User: What catches my eye in this target site is a tryptophan in a helix, with a lysine just before it and an arginine two places after. Elsewhere the site is rich in glutamates. I have these two sequences to start from.

Target: MMNEQDTYWCKKLESSCHFQKESDFDTYSESIEHLNGSTNFHVLERMLFCLNDRDAGEIQYELVEACEKFPIDIYIKCITKNFREISSLSPKWFRLIIQSILNDKTYSNSLISTLKSDQSLDKEYVIEYINKLNIAKYSSIVDKLNN

Starting binder: SGKPLEEMTDEEAKELIKKITKFLERKMEEEGDKVEIKDALESVESSLKFPKSNPKLAVKYLKMIIKANGWDYEEVFE

Folding the sequences together gives this model.
């Protein structure tokens, strides 16, 4: 359940995240500042869906940073629940997000635990995605997911 | 310099960006070109030309690029 302020700022973020006009840059950053500190799963979901691969540079990292500040269990669950959709909406940002998770022991362990404990999640799709990265050190994570 | 990013001026952050850029270019020479690195460097260079640029945020973004490639940020200063 989202309160009225979170709903308002999520809508402002959504309206500005394609950077169609110059004022969108200020609206985008202001929206993130107001959403910062939330622990609401649905707020995080809407924030992650605002990522896209438009070439707006470092301003889009502000959103990535704000998403990463959510509690680890909420962050990992939201990523795994929406894995296919986020990867489709923002393939370049999503790859950076996933590699950051895989390169962090605490986050990668949370990812493994979440995917093994929740049968509604598409673990096979995640394994395929990680394998396609073609990075040798992630094979141990894939092994843990298969066992 | 070893001061926290939050305490840096925009000029200090721009100098740090130059160091990070050299590091990333060296890594691409050693390990091969990477589209995500080239895209990030071009995007940061382009954005820094405008008065509303945010060099500290650009540093944070480039640090994410380093982390995503599995490199240690301290190598920037070697």
């Amino acid at each position: 359940m989202m309160n009225e302020q979170d709903t308002y700022w999520c809508k402002k973020l959504e309206s500005s995240c394609h950077f169609q006009k110059e004022s969108d840059f200020d609206t985008y950053s202001e929206s993130i500042e107001h959403l910062n500190g939330s622990t609401n799963f649905h707020v995080l979901e809407r924030m992650l869906f605002c990522l896209n691969d438009r070439d707006a540079g470092e301003i889009q990292y502000e959103l990535v940073e704000a998403c990463e500040k959510f509690p680890i269990d909420i962050y990992i669950k939201c990523i795994t629940k929406n894995f296919r959709e986020i990867s489709s909406l923002s393939p370049k940002w999503f790859r950076l997000i996933i590699q950051s998770i895989l390169n962090d022991k605490t986050y990668s362990n949370s990812l493994i635990s979440t995917l093994k404990s929740d049968q509604s999640l598409d673990k096979e799709y995640v394994i395929e995605y990680i394998n396609k990265l073609n990075i040798a050190k992630y094979s141990s994570i894939v092994d843990k997911l298969n066992n | 310099s070893g001061k926290p990013l939050e305490e840096m001026t925009d000029e200090e952050a721009k100098e740090l960006i130059k160091k990070i850029t050299k590091f990333l270019e060296r890594k691409m020479e050693e390990e091969g070109d990477k589209v995500e690195i080239k895209d990030a460097l071009e995007s940061v260079e382009s954005s820094l030309k405008f008065p509303k640029s945010n060099p500290k945020l650009a540093v944070k973004y480039l640090k994410m690029i380093i982390k995503a490639n599995g490199w240690d940020y301290e190598e920037v200063f070697e």

What am I looking at?

Expert: The target is an Imm30 family immunity protein from Enterobacteriaceae, or perhaps one domain of it, and the binder is a 78-residue minibinder. The tryptophan is the target's Trp93, between Lys92 and Arg95; the glutamates include the target's Glu58, Glu62 and Glu65. The binder meets them with its second and third helices. Everything here, structures and outcomes alike, is estimated by computation from predicted interfaces; none of it has been measured.

User: Step 1 is Asp39Glu/Leu57Met. Asp39 is in the binder's second helix and Leu57 in its third. What happens?

Expert: The pair underperforms the starting design in silico, by a plain margin, so the starting design stays the best design so far. Yet the contacts hardly move. Asp39 forms a salt bridge with the target's Lys92, and so does Glu39. Leu57 lies against the target's Glu58, Tyr61 and Glu62, and Met57 touches the same three. The contacts don't explain the drop, and the step can't say which substitution causes it.

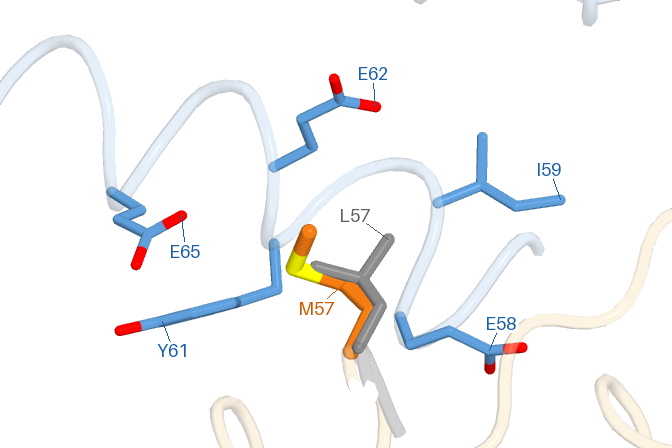
Close-up of Leu57Met, with the old side chain in gray, the new one in orange and the target's Glu58, Ile59, Tyr61, Glu62 and Glu65 in blue. Here and below, any dashes link polar atoms that lie close in one sampled model; a bond that most other predictions lack is treated as absent in the text.

User: Step 2 is Ser47Asp/Ala68Arg, one substitution in each of the same two helices. How does it compare?

Expert: It scores far below the starting design, which is kept. Ser47 hydrogen-bonds to the target's Glu58. Ala68 rests on the target's Leu96, while its backbone hydrogen-bonds to the target's Gln99 and Asn103. The double variant yields no trustworthy bound model, so its new contacts can't be read. One likely problem is that Asp47 brings a negative charge towards Glu58, which is negative too. How much Arg68 adds is unknown.

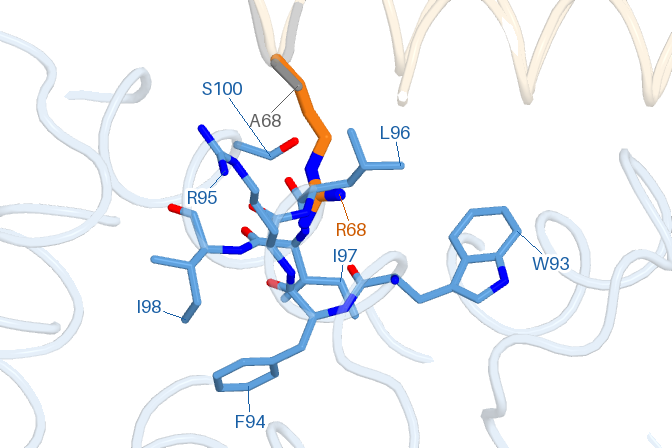
Close-up of Ala68Arg, the variant laid onto the earlier design's pose, with the target's Trp93, Phe94, Arg95, Leu96, Ile97, Ile98 and Ser100.

User: Step 3 is a single substitution in the third helix, Ile65Leu. Does it matter?

Expert: Hardly: it scores level with the starting design, which remains the reference. Both Ile65 and Leu65 pack against the target's Leu96. Elsewhere the backbone of the binder's Asn54 gains a hydrogen bond to the target's Glu58, while Ala68 loses its packing on Leu96. The even result probably reflects how alike the two side chains are: same size, both greasy.

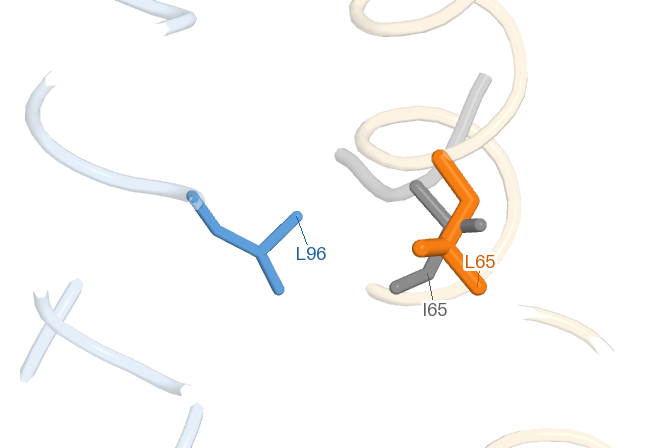
Close-up of Ile65Leu beside the target's Leu96.

User: Step 4 is Val44Asn/Lys60Leu. What do those two residues do beforehand, and what follows?

Expert: The variant is predicted to diminish binding by a large margin, so neither substitution is carried forward. Val44, in the second helix, only grazes the target's Glu58. Lys60, in the third, does more: it packs on the target's Tyr61 and Glu65 and forms a salt bridge with Glu65. No reliable pose comes out for the variant. Leucine has no charge to offer Glu65, which may account for part of the loss, though Asn44 could contribute as well.

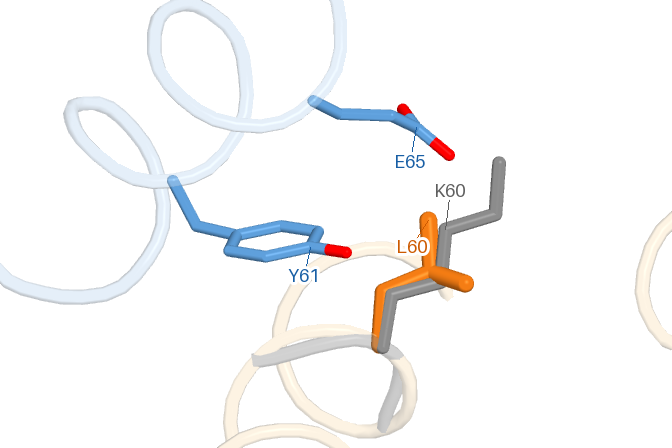
Close-up of Lys60Leu, the variant laid onto the earlier design's pose, with the target's Tyr61 and Glu65.

User: Step 5 is Tyr61Leu, on its own. Both proteins have a Tyr61, so which contacts are at stake?

Expert: This one is the binder's Tyr61, in the third helix, and replacing it underperforms heavily in silico. The starting design stands. The binder's Tyr61 lies against the target's Gly57, Glu58, Tyr61 and Trp93, so it touches both the acidic stretch and the tryptophan. With Leu61 the model is too uncertain to show which of those contacts survive. A plausible reading is that, in this setting, leucine is too small to cover what the tyrosine covers.

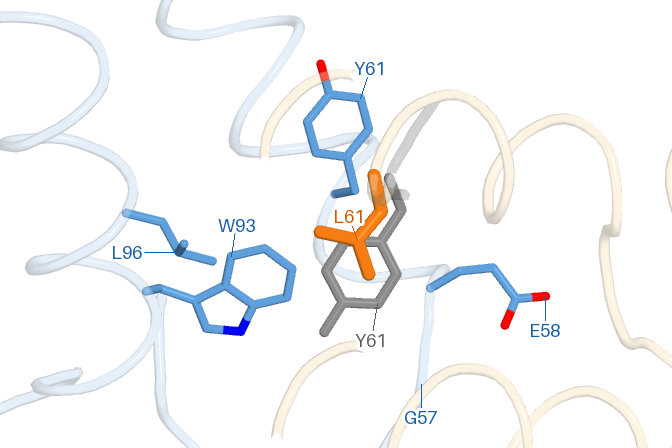
Close-up of the binder's Tyr61Leu, with the target's Gly57, Glu58, Tyr61, Trp93 and Leu96.

User: Step 6 returns to two earlier positions with Val44Tyr/Lys60Met. Does a different pair change the picture?

Expert: No, this pair also scores far below the starting design, and it is dropped. The starting contacts are those of step 4: Val44 brushing the target's Glu58, and Lys60 packing on the target's Tyr61 and Glu65 with a salt bridge to Glu65. Again the prediction settles on no dependable pose. Met60 is long like lysine but uncharged, so the missing charge opposite Glu65 is a reasonable suspect. Tyr44 changes at the same time, so the suspicion isn't proved.

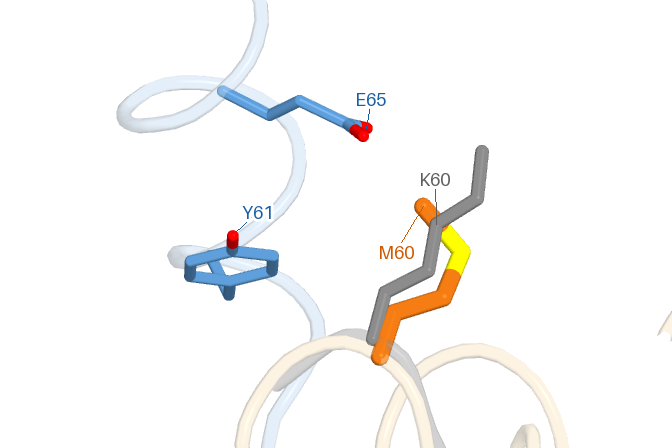
Close-up of Lys60Met, with the target's Tyr61 and Glu65.

User: Step 7 is Leu57Trp/Ala68Trp, two tryptophans in the third helix. What do they do?

Expert: Together they are predicted to diminish binding strongly, and the starting design is retained. Leu57 packs on the target's Glu58, Tyr61 and Glu62; Ala68 packs on Leu96 and uses its backbone to hydrogen-bond to Gln99 and Asn103. The new contacts can't be trusted, as the complex isn't modelled with confidence. Perhaps the interface has no room for so much added bulk, but the pair doesn't show which tryptophan is the greater burden.

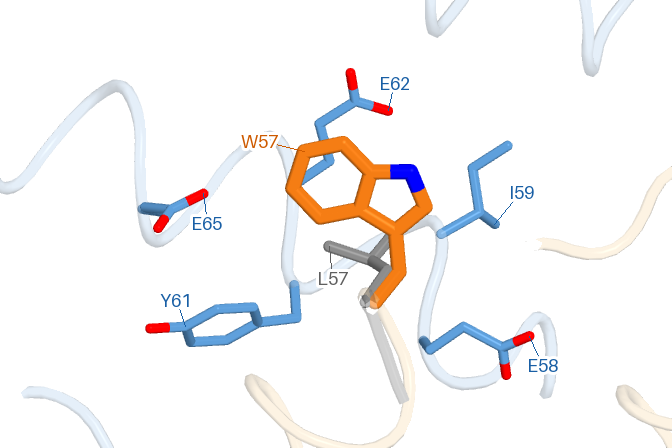
Close-up of Leu57Trp, the variant laid onto the earlier design's pose, with the target's Glu58, Ile59, Tyr61, Glu62 and Glu65.

User: Step 8 is Gly70Asp, in the loop after the third helix. What does a side chain do there?

Expert: It outperforms the starting design in silico by a clear margin, so Asp70 is carried forward in the new best design so far. Gly70 has only faint contact with the target's Asn103 and Lys137. Asp70 packs on both and forms a salt bridge with Lys137. The likely benefit is simple: a negative charge now faces a positive one.

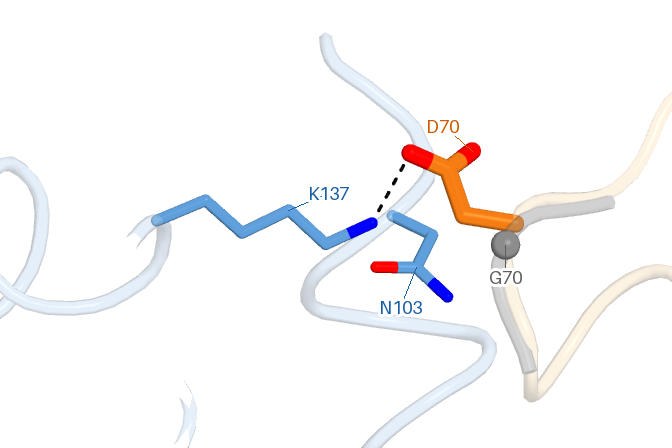
Close-up of Gly70Asp, with the target's Asn103 and Lys137.

User: Step 9, built on the Asp70 design, is Val44Leu/Met64Ile. What becomes of the contacts around Met64?

Expert: The variant scores far below the best design so far, which is unchanged. Met64, in the third helix, packs on the target's Tyr61, Val64, Leu96 and Ile97; Ile64 keeps only Tyr61 and Leu96. Leu44 finds no lasting contact with the target. The whole pose shifts too: Asp39 trades its salt bridge with the target's Lys92 for one with Arg95, and the binder's Tyr61 comes away from the target's Gly57 and Glu58. Isoleucine's shorter reach may explain the thinner packing at 64, but the two substitutions can't be separated.

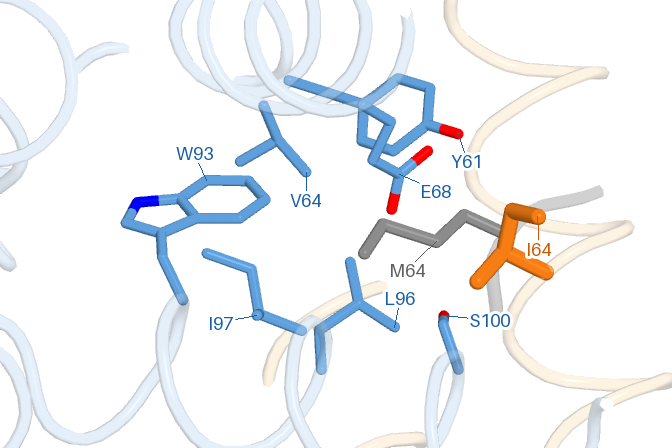
Close-up of Met64Ile, with the target's Tyr61, Val64, Glu68, Trp93, Leu96, Ile97 and Ser100.

User: Step 10 is Asp39Asn, nearly the same shape without the charge. How does that go?

Expert: Binding is predicted to diminish greatly, and Asp39 stays. Asp39 forms a salt bridge with the target's Lys92, whereas Asn39 makes only slight contact with Lys92 and Asp55. Since size barely changes, the lost negative charge is the natural explanation.

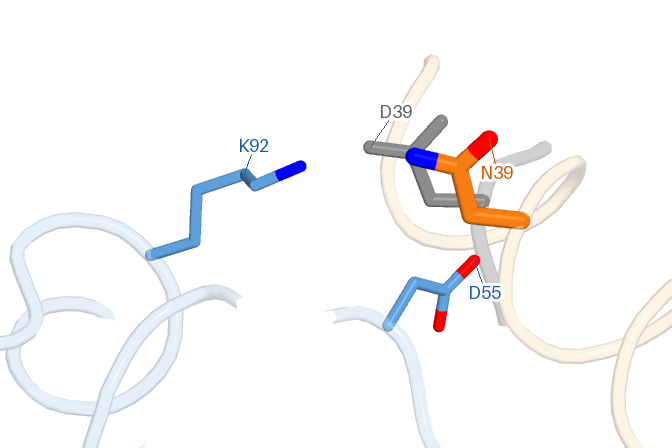
Close-up of Asp39Asn, with the target's Asp55 and Lys92.

User: Step 11 is Asp70Glu, which keeps the charge and lengthens the side chain. Is that equivalent?

Expert: Not in these predictions: it scores far below the best design so far, so Asp70 is kept. Glu70 still packs on the target's Lys137 and keeps the salt bridge, but it no longer packs on Asn103. Nearby, the binder's Lys67 loses its contact with the target's Ser100, and Ala68 loses Leu96. The longer side chain may disturb its surroundings, though these modest changes hardly account for so large a drop.

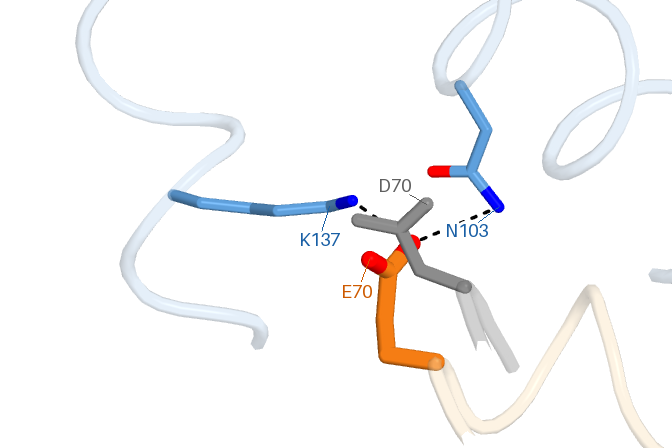
Close-up of Asp70Glu, with the target's Asn103 and Lys137.

User: Step 12 is Met64Trp, at a position already seen in step 9. What does the large ring do?

Expert: It is predicted to boost binding plainly, and Trp64 joins Asp70 in the new best design so far. The tryptophan keeps Met64's contacts with the target's Tyr61, Val64, Leu96 and Ile97, adds Glu68 and Trp93, and hydrogen-bonds to Glu68. There are costs: Lys67 loses its packing on Ser100, and Asp39 now lies near the target's Asp55, which has the same charge. The broad aromatic surface probably helps by covering more of this greasy patch.

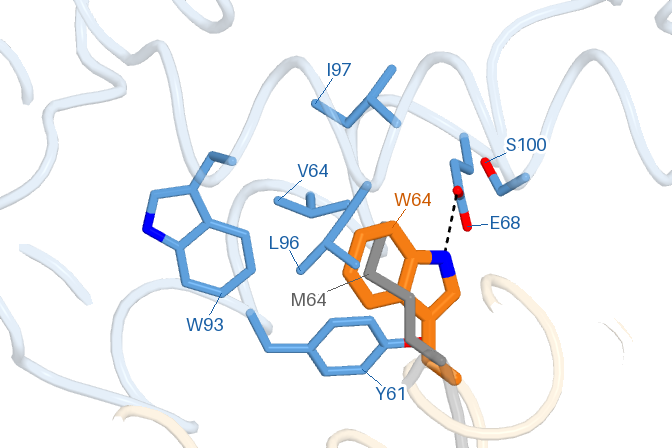
Close-up of Met64Trp, with the target's Tyr61, Val64, Glu68, Trp93, Leu96, Ile97 and Ser100.

User: Step 13 is Asp70Gly, which undoes step 8 now that Trp64 is in place. Does the aspartate still count?

Expert: The two score about the same, so the best design so far keeps Asp70. Gly70 gives up the salt bridge with the target's Lys137 and barely meets Lys137 or Asn103. Ala68 gains packing on the target's Ser100 but loses its backbone hydrogen bond to Gln99. Asp70's predicted value therefore seems to depend on the rest of the binder; the contacts don't show why.

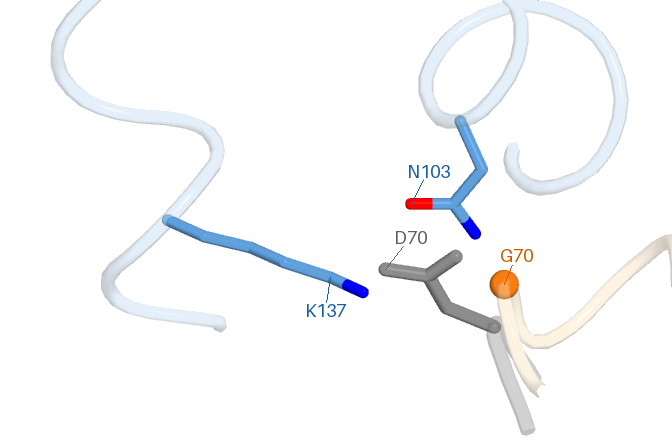
Close-up of Asp70Gly, with the target's Asn103 and Lys137.

User: Step 14 is Ala68Asn, a small polar side chain in the third helix. Can it find a partner?

Expert: It does find one, yet it underperforms the best design so far, plainly though not drastically, and Ala68 remains. Asn68's side chain hydrogen-bonds to the backbone of the target's Leu96 and packs on Ser100. Its own backbone keeps the hydrogen bond to Asn103 but loses the one to Gln99, and Asp70 no longer packs on Lys137. Perhaps the larger polar group costs more than its new bond repays.

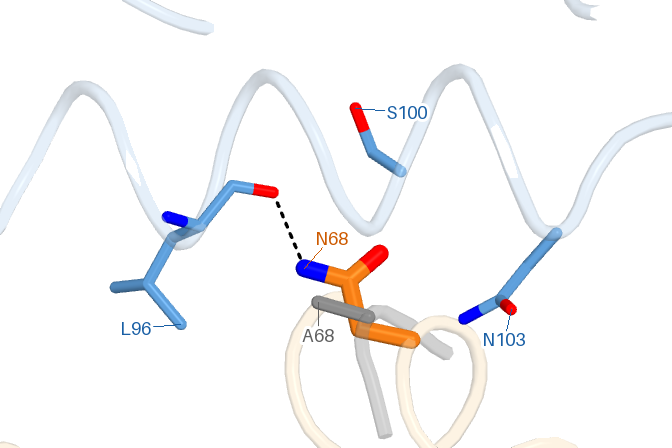
Close-up of Ala68Asn, with the target's Leu96, Ser100 and Asn103.

User: Step 15 is Glu36Asp, in the second helix, near the target's basic residues. Does the shorter acid suffice?

Expert: It seems to: the score is about even, and Glu36 stays in the best design so far. Glu36 packs on the target's Lys92, Arg95 and Leu96 and forms a salt bridge with Arg95. Asp36 forms its salt bridge with Lys92 instead, and Ala68 gains packing on Ser100. Either acid can pair with a basic neighbor, which probably explains the tie.

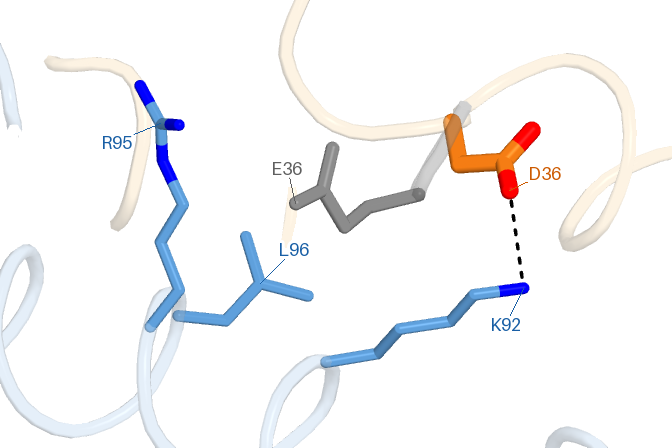
Close-up of Glu36Asp, with the target's Lys92, Arg95 and Leu96.

User: Step 16 is Tyr61Leu/Lys67Arg, so Leu61 is back, this time alongside Trp64 and Arg67. What now?

Expert: The pair scores plainly above the best design so far, and both substitutions are carried forward. Leu61 packs on the target's Glu58, Tyr61 and Trp93, giving up only the tyrosine's contact with Gly57. Lys67 had just grazed Asn103; Arg67 forms a salt bridge with the target's Glu68. Other contacts shift as well: Lys34 gains a hydrogen bond to Gln99, Ser43 one to Asp55, and Asp39 is no longer crowded by Asp55. On the debit side, Ala68's backbone loses Gln99 and Asp70 stops packing on Lys137. The new charge pairing may help, but the credit can't be divided between the two substitutions.

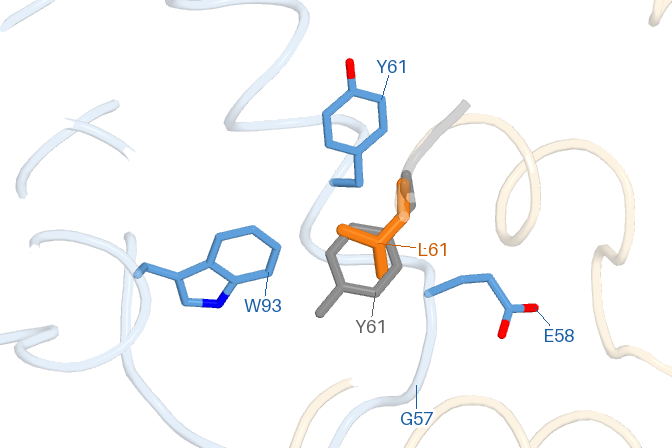
Close-up of the binder's Tyr61Leu, with the target's Gly57, Glu58, Tyr61 and Trp93.

User: Which design comes out on top, then?

Expert: The step 16 design is the overall best, scoring far above the starting design. It differs by four substitutions: Tyr61Leu, Met64Trp, Lys67Arg and Gly70Asp.

Final binder: SGKPLEEMTDEEAKELIKKITKFLERKMEEEGDKVEIKDALESVESSLKFPKSNPKLAVKLLKWIIRANDWDYEEVFE

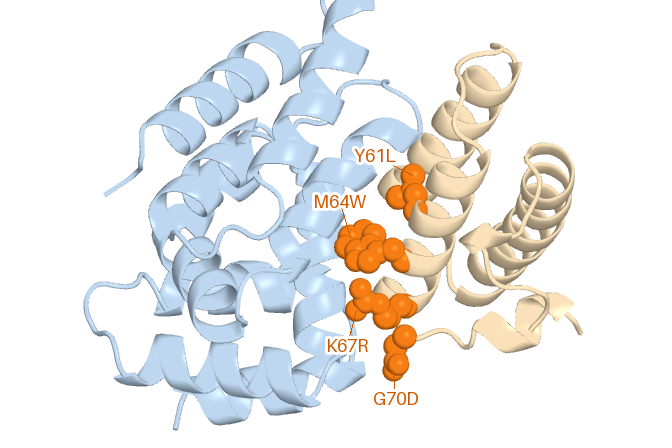
The whole final complex, target in pale blue and binder in pale orange, with the side chains that differ from the start as orange spheres.

User: What does this target want from a binder?

Expert: The predictions favor a broad aromatic at binder position 64, over the target's Tyr61, Val64, Trp93, Leu96 and Ile97. Tryptophan scores above methionine; isoleucine falls far below, though it was tried only together with Val44Leu. Position 65 asks just for a greasy side chain, with isoleucine and leucine level.

Around that patch, charges should be matched. Position 39 wants a negative charge facing Lys92, and aspartate is the safest choice: asparagine does badly, and glutamate was tried only in a weaker pair. At position 36 either acid serves, near Lys92 and Arg95. Lysine at 60 suits Glu65, and both uncharged replacements score far below, though each came with a change at 44. An acid at 47, near Glu58, looks unwise, again from a pair.

Some positions call for restraint. Alanine is favored at 68: asparagine alone scores lower, and arginine and tryptophan do badly in pairs. Leucine at 57 and valine at 44 are also best left alone, since every pair that changes them loses.

Others depend on context. Leucine at 61 fails in the starting design but succeeds with Trp64 and Arg67 present, so neither it nor Arg67 has proved itself alone. Aspartate at 70 helps at first, then merely ties with glycine once Trp64 is there, while glutamate scores far lower. A matching charge is therefore not enough by itself; the side chain's size and its neighbors matter too.